# Reading the interface of a minibinder on a Bacteroidota ATPase/kinase-like protein

The surface we are looking at is mostly helical. Two neighbouring helices present nonpolar side chains, bordered by charged residues and loops, and a third helix lies off to one side. It belongs to an NAD metabolism ATPase/kinase-like protein from Bacteroidota, and our sequence may be just one domain of it.

Here is the target: MLRIALTGPESTGKTTLAEQLAQHYNTAWVPERARTYLAELGKPYQEKDLLQIARQQMAQEDELARQAKGLLFCDTDLLVMKIWSQVKYGRVNEWILEELEKKRYDHYLLLYPDLPWTPDPQREHPHLREQMFRLYQGELKKLKRPYTIIQGEGEDRLQAAIRAIDRIVAS

And here is the starting minibinder, with 77 residues and four helices: SLDDFSDDMTEEEIEKENERLLKKFRKIHNKHQKKVDKEIERKRKEAGDDPELRKEAKEYIKQFPNPLSVILKVLDQ

Every structure and binding outcome we discuss comes from a computer prediction, and none is a measurement. Each mutant is compared with the baseline, meaning the best design so far, and every substitution is in the binder.

## The end of helix 3 and the face of helix 2

We begin with proline 65 to alanine. At the end of binder helix 3, this proline makes a backbone hydrogen bond to target Tyr45.

Computed binding goes up. Alanine keeps the hydrogen bond and also packs against target Tyr45 and Trp84, while helix 3 picks up contacts with target Ala39, Gly42 and Lys43. Removing the rigid ring probably lets this helix settle closer. Ala65 joins the baseline.

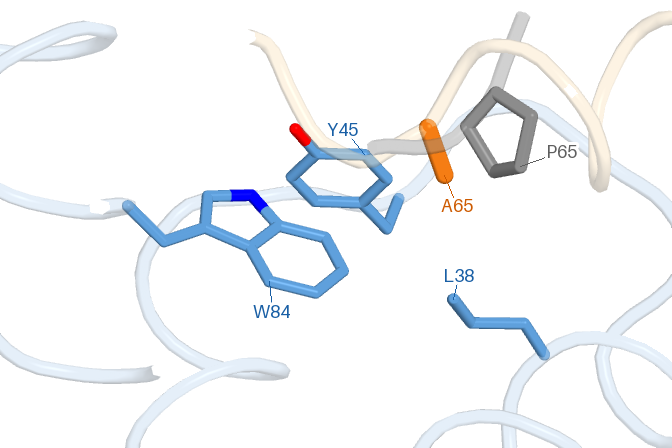
Proline 65 to alanine beside target Leu38, Tyr45 and Trp84, with the old side chain gray, the new one orange and target residues blue. Dashes in these pictures mark polar contacts in a single prediction; the description keeps to bonds found in a majority of the models.

Now we pair phenylalanine 25 to tryptophan with isoleucine 28 to alanine, both in helix 2. Phe25 lies against target Val87, Leu128, Gln131, Met132 and Leu135, and Ile28 against target His125.

The mutant ranks about level, so the baseline stays. Tryptophan keeps the patch except for Leu128, which binder Leu72 now touches, and alanine loses His125. The face seems able to accommodate this redistribution of bulk.

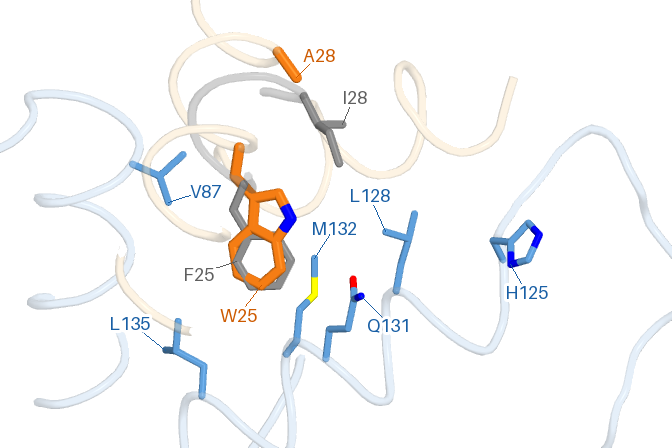
Phenylalanine 25 to tryptophan and isoleucine 28 to alanine, with target Val87, His125, Leu128 and Met132.

Further along helix 2 comes arginine 44 to lysine. The arginine only grazes target Pro44.

Computed binding is essentially unchanged, and we keep arginine. Lysine has no lasting contact, and exchanging positive residues at the fringe presumably matters little.

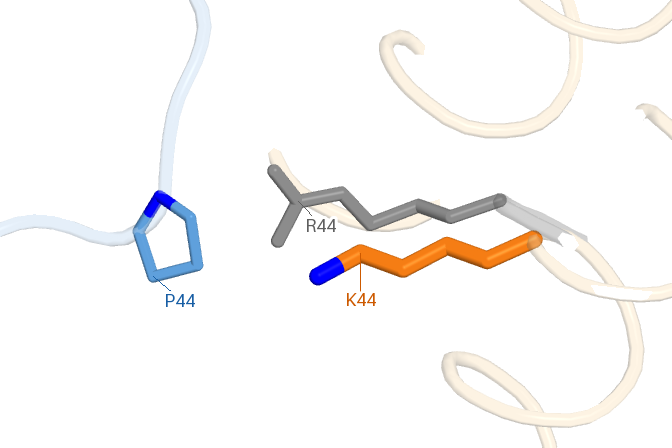
Arginine 44 to lysine near target Pro44.

Next are aspartate 4 to glutamate and alanine 65 to proline. Asp4, in helix 1, brushes target Gln137, while Ala65 rests on target Tyr45 and Trp84.

This mutant ranks lower and is dropped. Glutamate finds no steady partner, and proline keeps the backbone hydrogen bond but loses the packing. That mirrors our first mutant, making proline the likelier cause.

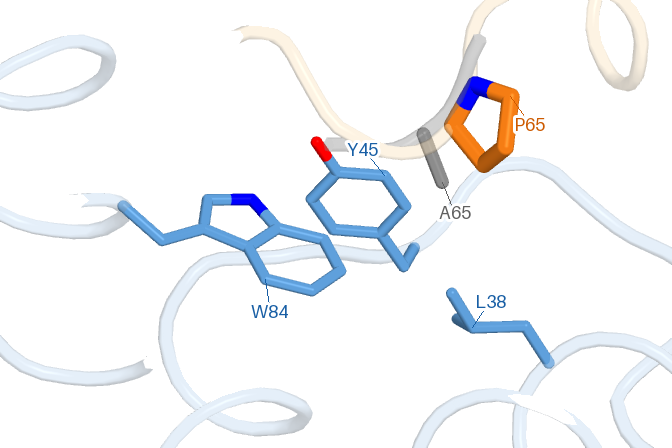
Alanine 65 to proline, with target Leu38, Tyr45 and Trp84.

## The turn into helix 4 and its neighbours

Consider lysine 24 to arginine with asparagine 66 to tyrosine. Lys24, in helix 2, hydrogen-bonds to target Gln131. Asn66, in the loop before helix 4, hydrogen-bonds to target Glu10 and packs on target Trp84.

Computed binding goes down, and we discard the pair. Arginine preserves its hydrogen bond, whereas tyrosine holds neither partner. The ring may be too large for this turn, though the pair cannot establish that.

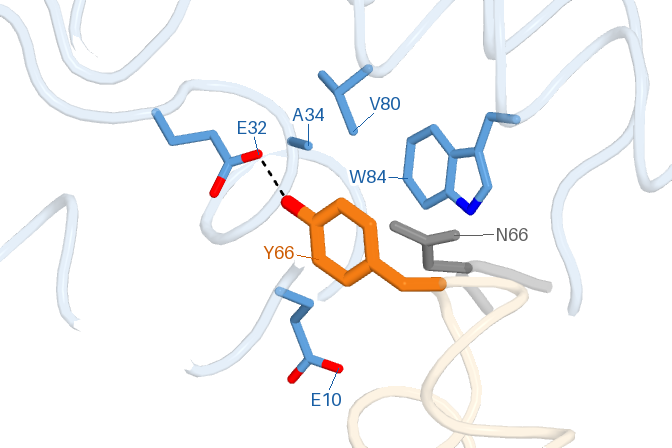
Asparagine 66 to tyrosine, with target Glu10, Val80 and Trp84.

One residue along, we try proline 67 to glycine. This proline starts helix 4 and nestles against target Trp84, Val87 and Lys88.

The mutant ranks below the baseline, so proline stays. Glycine makes no steady contact, and the binder shifts on the target. We have probably lost both a nonpolar surface and a restraint on the backbone.

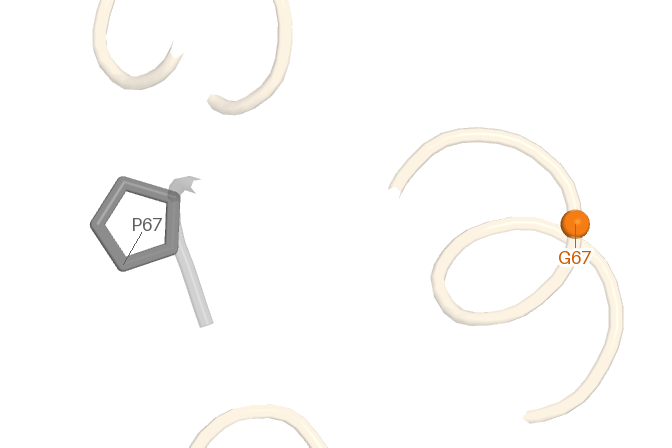
Proline 67 to glycine, with the old binder overlaid on the new pose and no target residue near enough to draw.

What about histidine 29 to glutamate together with proline 67 to tryptophan? His29, in helix 2, shares target Val87 and Lys88 with Pro67, which also touches target Trp84.

Down goes computed binding, and neither is kept. Glutamate retains its packing and adds a salt bridge to Lys88, but tryptophan merely skims target Tyr45, and the binder again moves. Taken with glycine, this suggests that proline's compact shape matters.

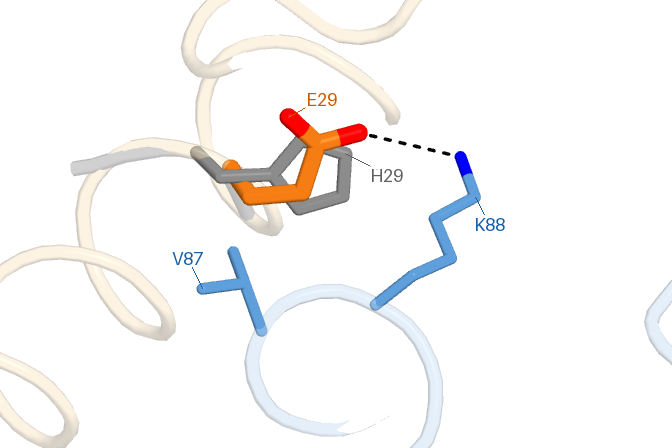
Histidine 29 to glutamate, with target Val87 and Lys88.

We turn to isoleucine 28 to leucine and asparagine 66 to aspartate. The old residues contact target His125 and target Glu10 and Trp84, respectively.

The ranking holds about steady, as does our baseline. Leucine reaches both His125 and target Leu128. Aspartate still packs on Trp84, but trades the hydrogen bond for a like charge near Glu10. Either leucine offsets a penalty, or shape matters more than charge at 66.

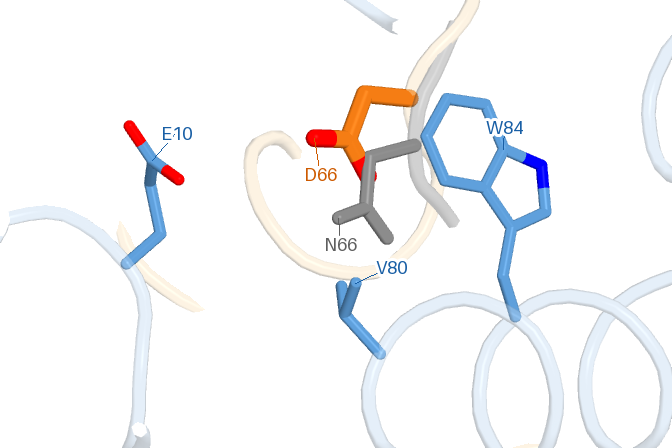
Asparagine 66 to aspartate, with target Glu10, Val80 and Trp84.

## The nonpolar patch and its borders

Here is phenylalanine 25 to tryptophan on its own. Recall that Phe25 spans target Val87, Leu128, Gln131, Met132 and Leu135.

It ranks lower, and Phe25 remains. Tryptophan loses Val87, and further up the helix, binder Ile14 and Asn18 lose packing contacts. Those distant losses also occur in the earlier pair, so they cannot explain the difference. Perhaps Ala28 makes room there for the larger ring.

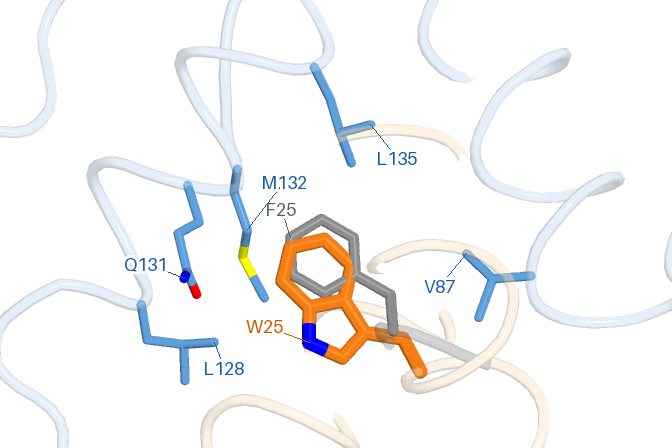
Phenylalanine 25 to tryptophan amid target Val87, Leu128, Gln131, Met132 and Leu135.

Now take phenylalanine 25 to leucine with alanine 65 to phenylalanine. One sits on that same patch, the other against target Tyr45 and Trp84.

Computed binding barely moves, and the baseline stands. The binder does move, however: Leu25 meets target Trp84, Val87 and Met132, and Phe65 meets target Lys43 and Pro44. This looks like an alternative fit, so it says little about either substitution in the original pose.

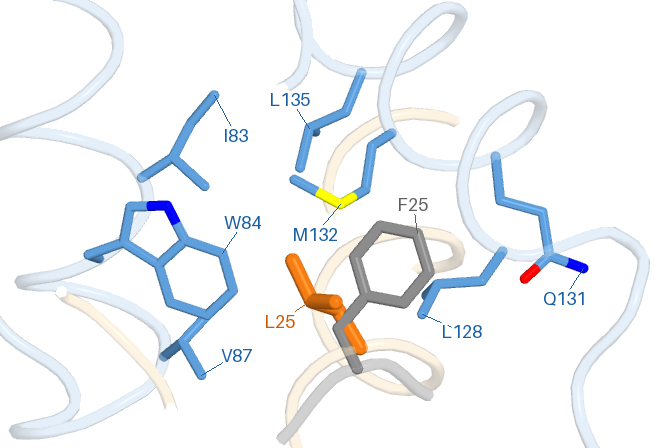
Phenylalanine 25 to leucine, with target Trp84, Val87, Met132 and Leu135.

Back in the loop, we make asparagine 66 to valine, replacing the partner of target Glu10 and Trp84.

Computed binding goes down, so we retain asparagine. Valine loses both partners and only grazes target Leu38. Since the aspartate mutant holds its rank while those with valine or tyrosine fall, the turn seems to favor a small polar residue that stays against Trp84.

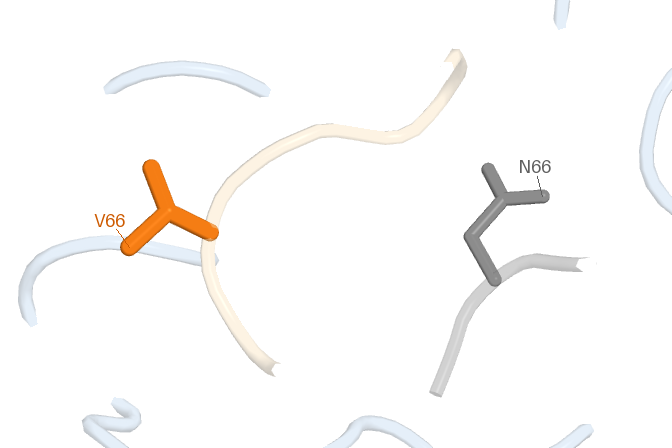
Asparagine 66 to valine, with the old binder superimposed on the new pose and no target residue within drawing range.

Our next pair is asparagine 18 to leucine and isoleucine 28 to histidine. Asn18, in helix 2, packs on target Leu135 and Gly138 and hydrogen-bonds to target Glu139. Ile28 touches target His125.

The mutant ranks much the same and is not adopted. Leucine replaces the hydrogen bond with packing, and histidine has no steady contact. Apparently neither original interaction is essential.

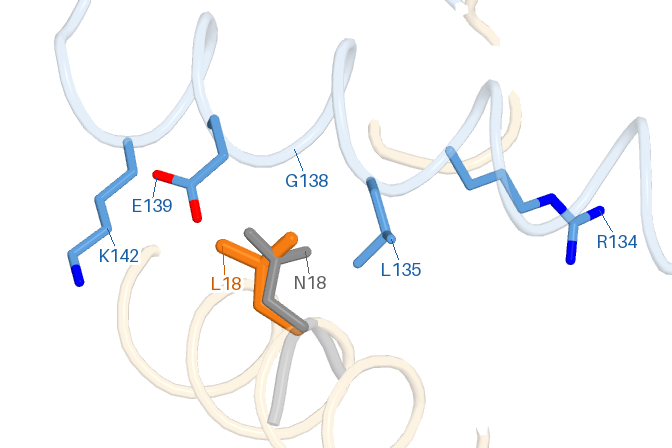
Asparagine 18 to leucine, with target Leu135, Gly138 and Glu139.

## Side chains of helices 3 and 4

We now isolate alanine 65 to phenylalanine. Alanine packs on target Tyr45 and Trp84, with a backbone hydrogen bond to Tyr45.

There is no clear change in computed binding, and alanine stays. The ring reaches target Leu38, Ala39 and Trp84, and the hydrogen bond survives, but binder Lys58 and Ile61 let go of the target loop. The gains and losses plausibly cancel.

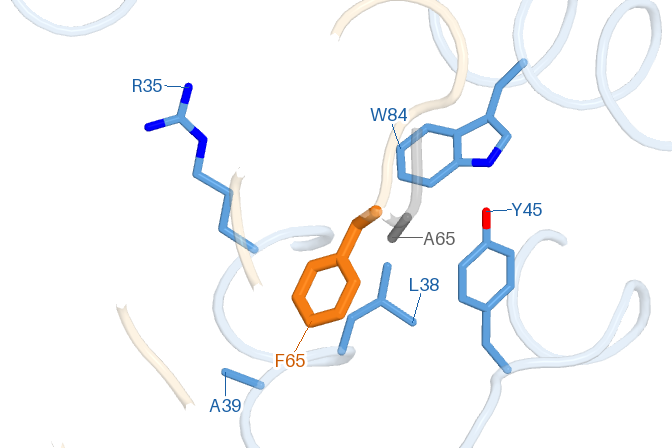
Alanine 65 to phenylalanine, with target Leu38, Ala39, Tyr45 and Trp84.

Then we combine arginine 26 to glutamine with leucine 68 to tryptophan. Arg26, in helix 2, lies on target Val87, Tyr89 and Gly90. Leu68, in helix 4, touches target Ile83 and Met132.

This ranks alongside the baseline, which we keep. Glutamine holds Val87 and hydrogen-bonds to the backbone of target Gln86. Tryptophan adds target Glu10, Val87, Leu135 and Tyr136, hydrogen-bonding to the last. Binder Ala65 loses target Trp84, so the extra bulk may displace packing nearby.

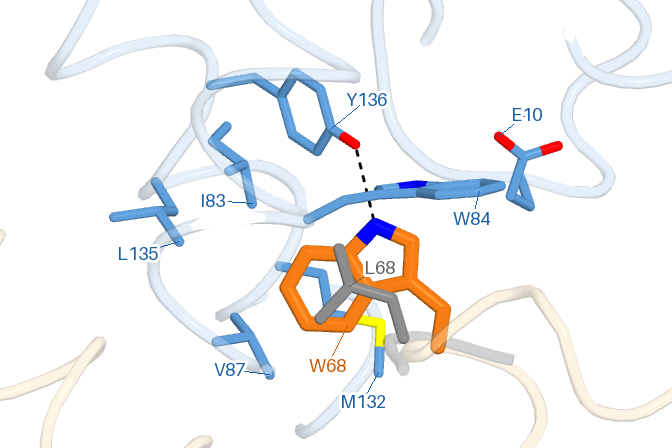
Leucine 68 to tryptophan, with target Glu10, Ile83, Met132 and Tyr136.

Let us look at glutamate 17 to serine with lysine 62 to methionine. Glu17, in helix 2, has no steady target contact, and Lys62, in helix 3, packs on target Ala39.

The mutant ranks higher and becomes the baseline. Serine also stays clear of the target, while methionine covers target Leu38 as well as Ala39. Binder Asn66 gains a hydrogen bond to target Trp84. An uncharged, flexible chain plausibly suits this nonpolar spot, but neither substitution is tested alone, so we cannot divide the credit.

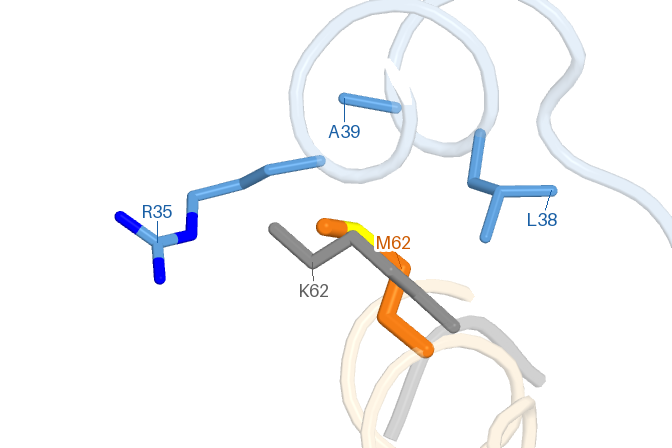
Lysine 62 to methionine, with target Arg35, Leu38 and Ala39.

## The whole interface

That mutant is the best overall. It carries Ser17, Met62 and Ala65, ranks above the starting design, and has a confidently predicted interface.

Its sequence is: SLDDFSDDMTEEEIEKSNERLLKKFRKIHNKHQKKVDKEIERKRKEAGDDPELRKEAKEYIMQFANPLSVILKVLDQ

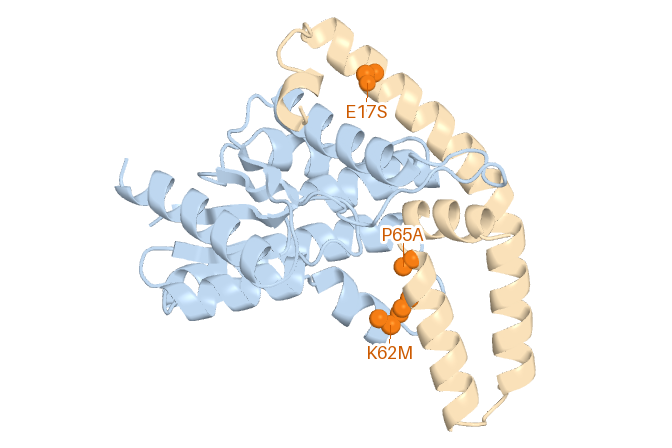
The final complex, with the target pale blue, the binder pale orange and side chains that differ from the start as orange spheres.

So what does this target want? The predictions favor nonpolar coverage of target Val87, Leu128, Met132 and Leu135, supplied by binder Phe25 and the leucines of helices 2 and 4. Around that core, the model places salt bridges from binder Asp7, Glu11 and Asp76 to target Lys141, Lys144 and Arg123, though no mutant tests them.

The clearest preferences lie around target Tyr45 and Trp84. Here the predictions favor alanine over proline at binder position 65, a small polar residue such as asparagine at 66, and proline at 67. Methionine at 62, against target Leu38 and Ala39, is favored in company with Ser17. Positions 18, 28 and 44 appear more forgiving.

The predictions argue against valine at 66, glycine at 67 and tryptophan alone at 25, and, on evidence from paired substitutions, against large aromatics at 66 or 67. Bigger rings at 65 or 68 add contacts without raising computed binding, so the fit of the turn appears to matter more than sheer bulk.